Engineer: The target is Opacity protein from Gammaproteobacteria: MLRWLPAVLLGWLVVPLASLYAYDDYDAIHSYVSGGLHHWSSEDSSAQGLKIRFGQQLNAFVGAEMHFAIGGEDPDTETSLDRLFGLYAKFILPLDSFSPYVKLGGTSASLSTAGESSSDFEMSYGLGAEFNITDRFFVDLEYMVYLETATLELEGFTLGIGYRLP

The starting minibinder is: DEEKREVANRVKILNFFAAMYLAFYIFGPEGSEESEKAKRAALEAALELVEEILEILDNAEPDPPVEELKEIHREMREILRELLAQ

Here is the predicted structure of the unmutated complex.
Amino acid sequence: MLRWLPAVLLGWLVVPLASLYAYDDYDAIHSYVSGGLHHWSSEDSSAQGLKIRFGQQLNAFVGAEMHFAIGGEDPDTETSLDRLFGLYAKFILPLDSFSPYVKLGGTSASLSTAGESSSDFEMSYGLGAEFNITDRFFVDLEYMVYLETATLELEGFTLGIGYRLP
Amino acid sequence: DEEKREVANRVKILNFFAAMYLAFYIFGPEGSEESEKAKRAALEAALELVEEILEILDNAEPDPPVEELKEIHREMREILRELLAQ
């Protein structure tokens, strides 16, 4: 059961959208997805991996997002990002050519160093901007501070491409 | 038309929040009594949201997209009920 739940969640996010498109046009209330390159840092370690974000804009200024990131490894410290999951509120200002935002929420992440795993969960914050390419496609630059605990520090920069759905 | 758009927007928002609660259950913190209680509460919240979605769809004008959304969310409701029964 638990191994199947991530696939169930993916279906939960994707399958209803086909039916919802039948009713709507693009507006301030819309779903979106983005994916990109994720450069994470933890103390003396850093590496690049992949990050996917699912979002739901609630009005022109406020959205909700869930983030997933995995990989890579810093070979000098043998530290890797095993997984990252986060839930955030996004507060965005839609300007002409770009839309700056801030995010607040919580992150659960797991890192491994030389085969020893460490994980934590904490309140997180970040900022960034979306840059419109078209009405549907955008580029996103994001900086997140995921964890600032006594045992784990984790932050990340993401360069991504996103797509707005009705 | 505007009524259908309002129904669609409401269902989109509720569905995303239900998905957020399920994601918290799957990926959220583990290893304490407090985290287990939080995850069960998340499943209960997701179920309440799915039940609200189904009520909205039951009161909407029936057409093929509405009926498809009902079937999807009935399956989602059953998954949540099974998880809560554990």

Analyst: Every structure and outcome here reflects a computed view of the interface rather than a laboratory measurement.

Engineer: What happens when we swap the binder's alanine 23 to histidine, in helix 1?

Analyst: The modelled interface holds steady, so the starting sequence remains the working design. Ala23 rests against the target's Leu9 and Phe85. Histidine keeps both and also reaches Met66, Phe68, Gly86 and Leu87. Elsewhere, binder Asn9 gains a hydrogen bond to target Asp27, while binder Lys12 loses its salt bridge to target Asp24. The ring appears to fit, but the gains and losses may cancel.

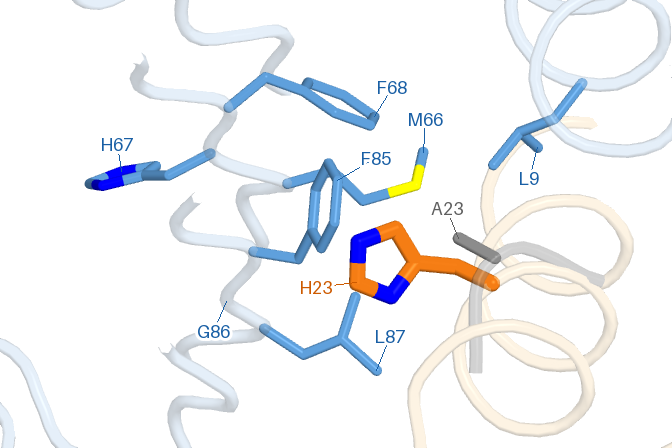
Alanine 23 to histidine, with the old side chain gray, the new one orange, and target residues including Leu9, Phe68 and Phe85 blue. Only one of the repeated predictions is pictured each time, with dashes for its possible hydrogen bonds; only those that persist from model to model count as bonds in the text.

Engineer: And alanine 23 to lysine?

Analyst: The modelled interface deteriorates sharply, and we keep alanine. This candidate has no reliable placement on the target, so its contacts cannot be read. A likely reason is the cost of burying a charge beside the target's nonpolar Leu9 and Phe85, a cost histidine can avoid by staying neutral.

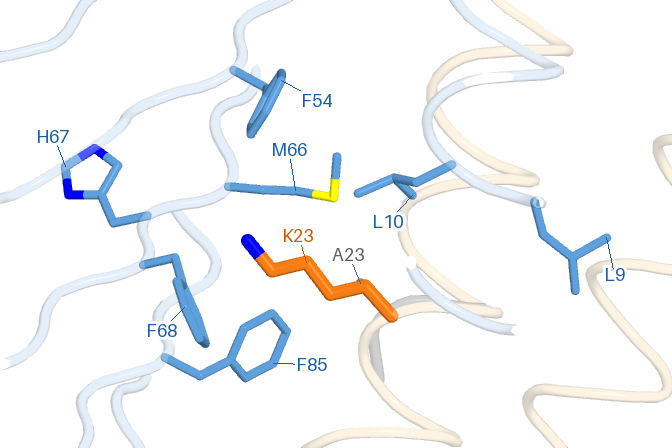
Alanine 23 to lysine, with target Leu9, Met66, Phe68 and Phe85.

Engineer: What about phenylalanine 16 to leucine, also in helix 1?

Analyst: There is a large deterioration in the modelled interface, so Phe16 stays. Its ring lies between the target's helical Leu13 and a strand surface formed by Phe54, Gly55, Gln56, Ala64, Glu65 and Met66. With leucine, the prediction cannot settle on a bound arrangement. Leucine is hydrophobic too, but probably lacks the broad, flat face needed to cover this patch.

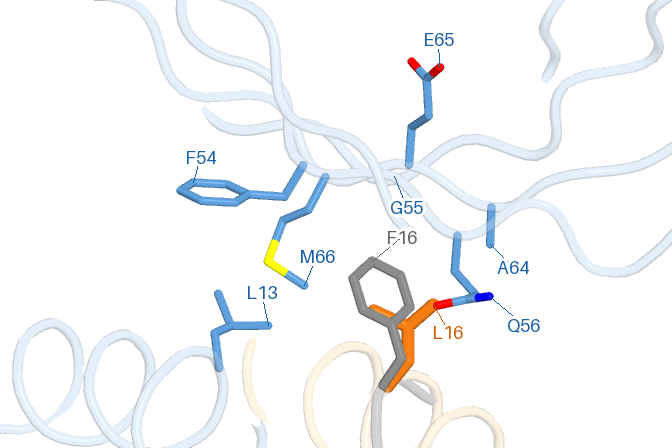
Phenylalanine 16 to leucine, with target Leu13, Phe54, Gln56 and Met66.

Engineer: How does alanine 18 to valine fare?

Analyst: The modelled interface deteriorates severely, and the swap is dropped. In helix 1, Ala18 touches the target's Trp12, whereas the valine candidate cannot be positioned with confidence. Valine branches next to the backbone, so it may crowd the tryptophan, and it is generally less suited to a helix than alanine.

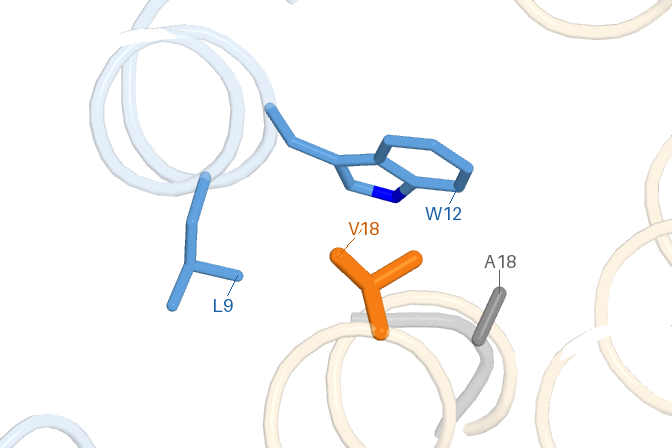
Alanine 18 to valine, overlaid on the earlier design's pose beside target Leu9 and Trp12.

Engineer: What does asparagine 15 to tyrosine do, a turn away on that helix?

Analyst: It makes the modelled interface deteriorate, so we retain Asn15. The asparagine hydrogen-bonds to both the backbone and side chain of target Trp12. Tyrosine bonds to the backbone of target Trp12 and Leu13 and leans on those residues, Pro16 and Leu17, but the bond to the tryptophan side chain disappears. Binder Lys12, Phe16 and Met20 also lose some packing. I infer that the bulky ring disturbs a close polar fit.

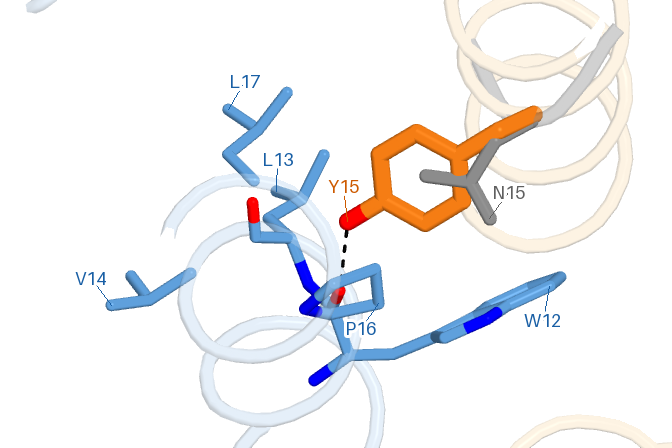
Asparagine 15 to tyrosine, with target Trp12, Leu13, Pro16 and Leu17.

Engineer: Over in the binder's helix 3, what about methionine 76 to phenylalanine?

Analyst: The modelled interface improves, and this candidate becomes the working design. Both side chains touch the target's Trp12 and Pro16, so the contacts alone do not explain the gain. A rigid aromatic ring may sit against those target rings better than flexible methionine does.

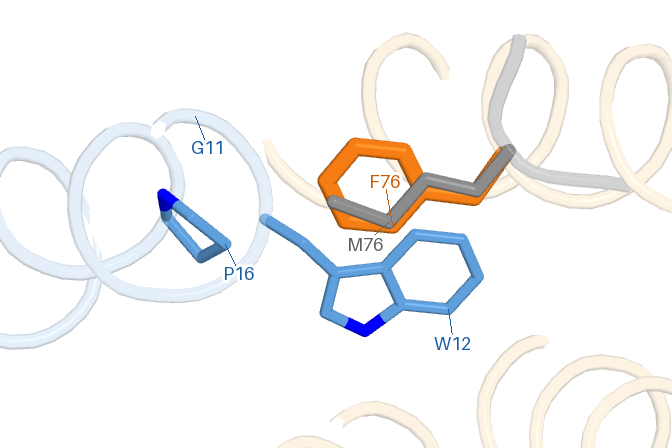
Methionine 76 to phenylalanine, with target Gly11, Trp12 and Pro16.

Engineer: With Phe76 in place, what comes of methionine 20 to lysine?

Analyst: The modelled interface deteriorates greatly, and Met20 stays. From helix 1, methionine nestles against Ala64, Met66 and Leu87 on the target's strands. Lysine keeps only Leu87, and binder Ile13 also loses touch with target Ile29. Although both side chains are long and flexible, lysine's charged tip probably suits this oily surface poorly.

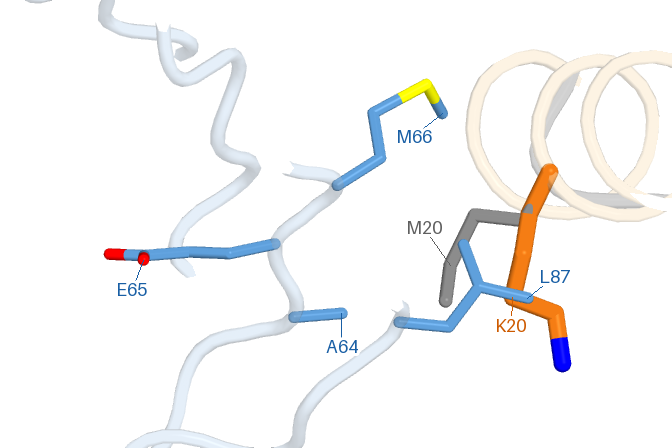
Methionine 20 to lysine, with target Ala64, Met66 and Leu87.

Engineer: And phenylalanine 76 to histidine?

Analyst: This swap improves the modelled interface, so His76 enters the working design. Histidine stays against target Trp12 but gives up target Pro16, as does the binder's nearby His73. Those losses do not account for an improvement. Since phenylalanine beats methionine and histidine beats phenylalanine, the site may favor a flat ring, especially a smaller, more polar one.

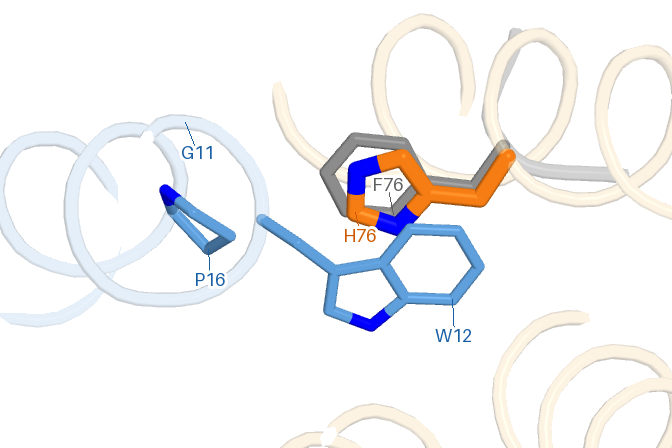
Phenylalanine 76 to histidine, with target Gly11, Trp12 and Pro16.

Engineer: What about phenylalanine 27 to tyrosine, at the end of helix 1?

Analyst: The modelled interface is about as good as before, and Phe27 remains. Phenylalanine touches the target's Pro6, Phe68 and Phe85, while its backbone hydrogen-bonds to target Arg83. Tyrosine keeps only Phe68 and Phe85, which suggests that the aromatic packing matters most here.

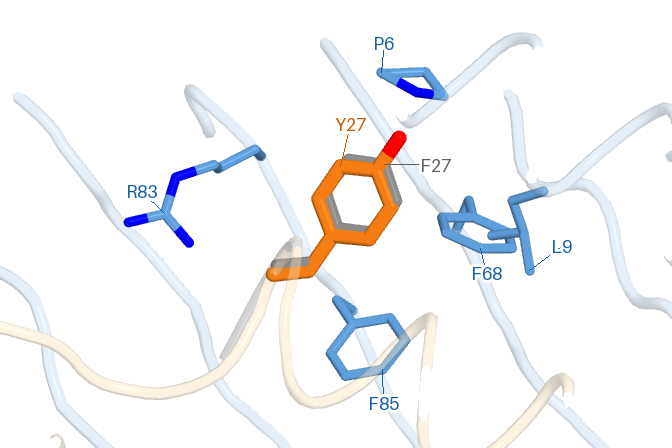
Phenylalanine 27 to tyrosine, with target Pro6, Phe68, Arg83 and Phe85.

Engineer: Near the other end of that helix, how does valine 7 to isoleucine turn out?

Analyst: The modelled interface deteriorates, so we keep Val7. Valine meets the target's Tyr23, whereas isoleucine finds no consistent partner. Binder Ala8 picks up Tyr23 and binder Arg5 forms a salt bridge with target Asp25, but binder Lys12 loses its hydrogen bond to the backbone of target Ile29. The extra bulk may shift this end of the helix in a way the new contacts cannot offset.

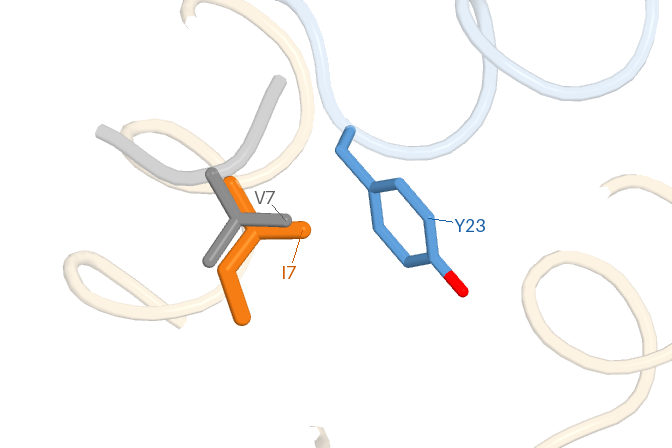
Valine 7 to isoleucine, with target Tyr23.

Engineer: And valine 66 to isoleucine, in helix 3?

Analyst: That leaves the modelled interface essentially level, and Val66 stays. Either side chain rests on target Tyr23. Binder Ala8 and Asp63 gain contact with that tyrosine as binder Val7 loses it, and binder Lys12 again loses its bond to target Ile29. That bond is therefore unlikely to be the whole explanation at position 7.

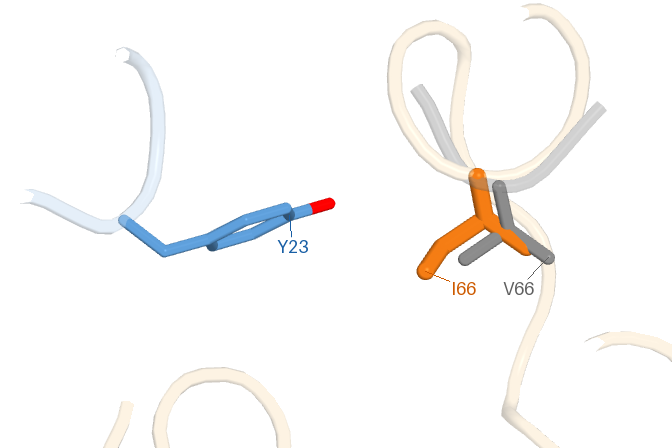
Valine 66 to isoleucine, with target Tyr23.

Engineer: What follows from leucine 83 to glutamine?

Analyst: There is no real change in the modelled interface, so Leu83 is retained. Both residues touch the target's Leu5 from near the end of helix 3. At this apparent edge, glutamine may pack with its carbon chain while leaving its amide exposed to water.

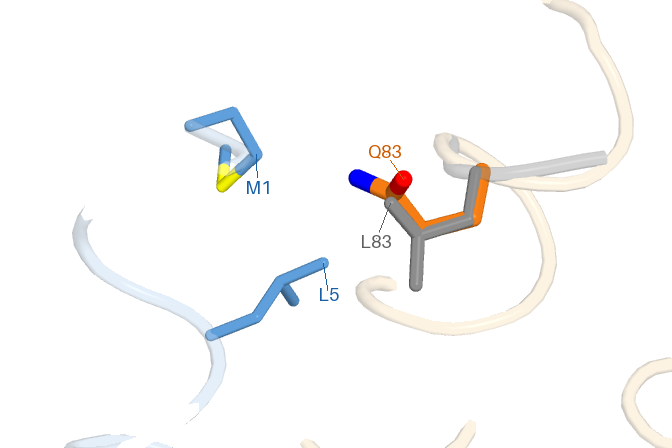
Leucine 83 to glutamine, with target Met1 and Leu5.

Engineer: What does phenylalanine 16 to leucine do now that the binder carries His76?

Analyst: The modelled interface again deteriorates sharply, and Phe16 stays. This time the contacts can be read: leucine holds target Gln56 and Ala64 but loses Leu13, Phe54, Gly55, Glu65 and Met66. Binder Phe24 also leaves target Leu87, although the backbone of binder Phe27 gains a hydrogen bond to target Ser108. This supports the idea that the patch needs a ring's breadth.

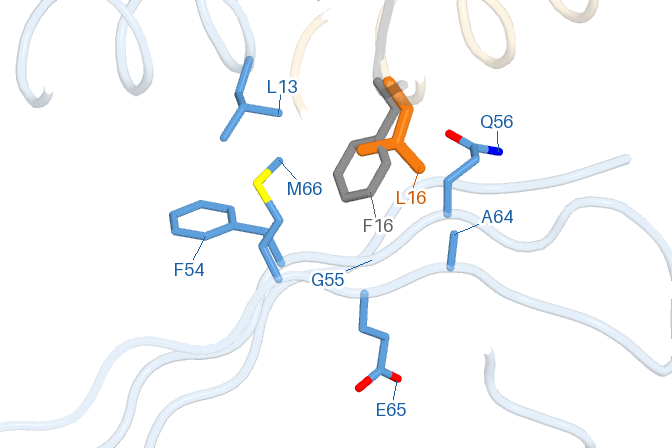
Phenylalanine 16 to leucine, with target Leu13, Phe54, Gln56, Ala64 and Met66.

Engineer: How about isoleucine 13 to methionine?

Analyst: The modelled interface neither improves nor deteriorates appreciably, so we keep Ile13. From helix 1, both side chains reach the target's Ile29 and Leu58, though with methionine the binder's Phe17 loses target Ala64. The site seems to accept either hydrophobic shape.

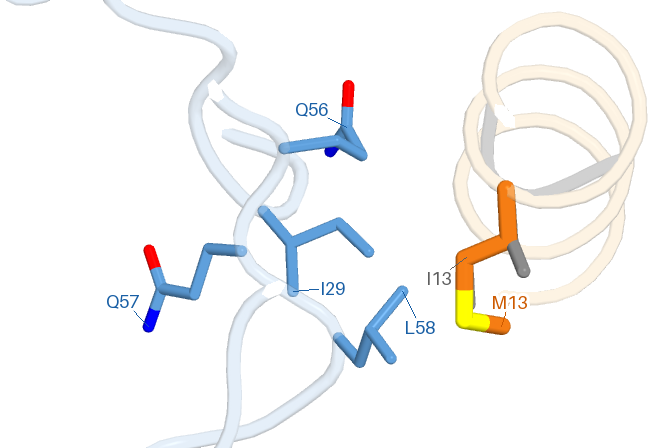
Isoleucine 13 to methionine, with target Ile29, Gln56 and Leu58.

Engineer: And alanine 23 to isoleucine?

Analyst: The modelled interface deteriorates heavily, and Ala23 remains. Where alanine fits against target Leu9 and Phe85, isoleucine yields no trustworthy arrangement of the complex. Size alone cannot be the reason, because histidine is tolerated, and isoleucine carries no charge. The space may admit a methyl group or a flat ring but not a thick, branched side chain.

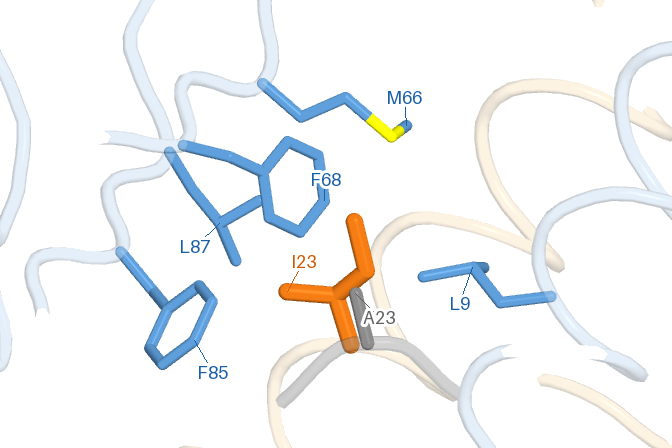
Alanine 23 to isoleucine, with target Leu9, Met66, Phe68 and Phe85.

Engineer: Which design comes out best overall?

Analyst: The working design with His76, whose only net swap is methionine 76 to histidine. Its modelled interface improves greatly on the start and is predicted with confidence. Its sequence is: DEEKREVANRVKILNFFAAMYLAFYIFGPEGSEESEKAKRAALEAALELVEEILEILDNAEPDPPVEELKEIHREHREILRELLAQ

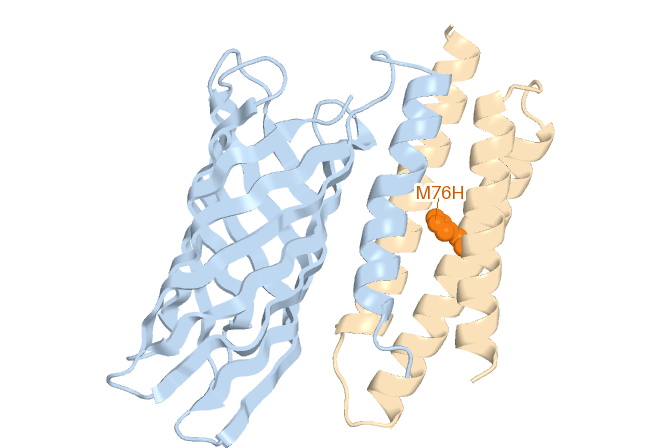
The whole final complex, with the target pale blue, the binder pale orange and the binder's His76 as orange spheres.

Engineer: So what does this target want from a binder?

Analyst: The predictions favor a largely hydrophobic helix 1 set between the target's helical stretch and its strands. On the strand side, they favor a broad aromatic ring at binder position 16 and an uncharged, nonpolar chain at 20. The target's Trp12 is another focus, met by the binder's compact, hydrogen-bonding Asn15, small Ala18 and a ring at 76, where histidine does best of those tried. Against target Tyr23, valine is preferred to isoleucine at binder position 7.

There is latitude for methionine at binder position 13, histidine at 23, tyrosine at 27, isoleucine at 66 or glutamine at 83, each tolerated singly without a predicted gain. The predictions argue against lysine at 20 or 23, branched replacements for the alanines at 18 and 23, a bulky ring at 15, and giving up the ring at 16.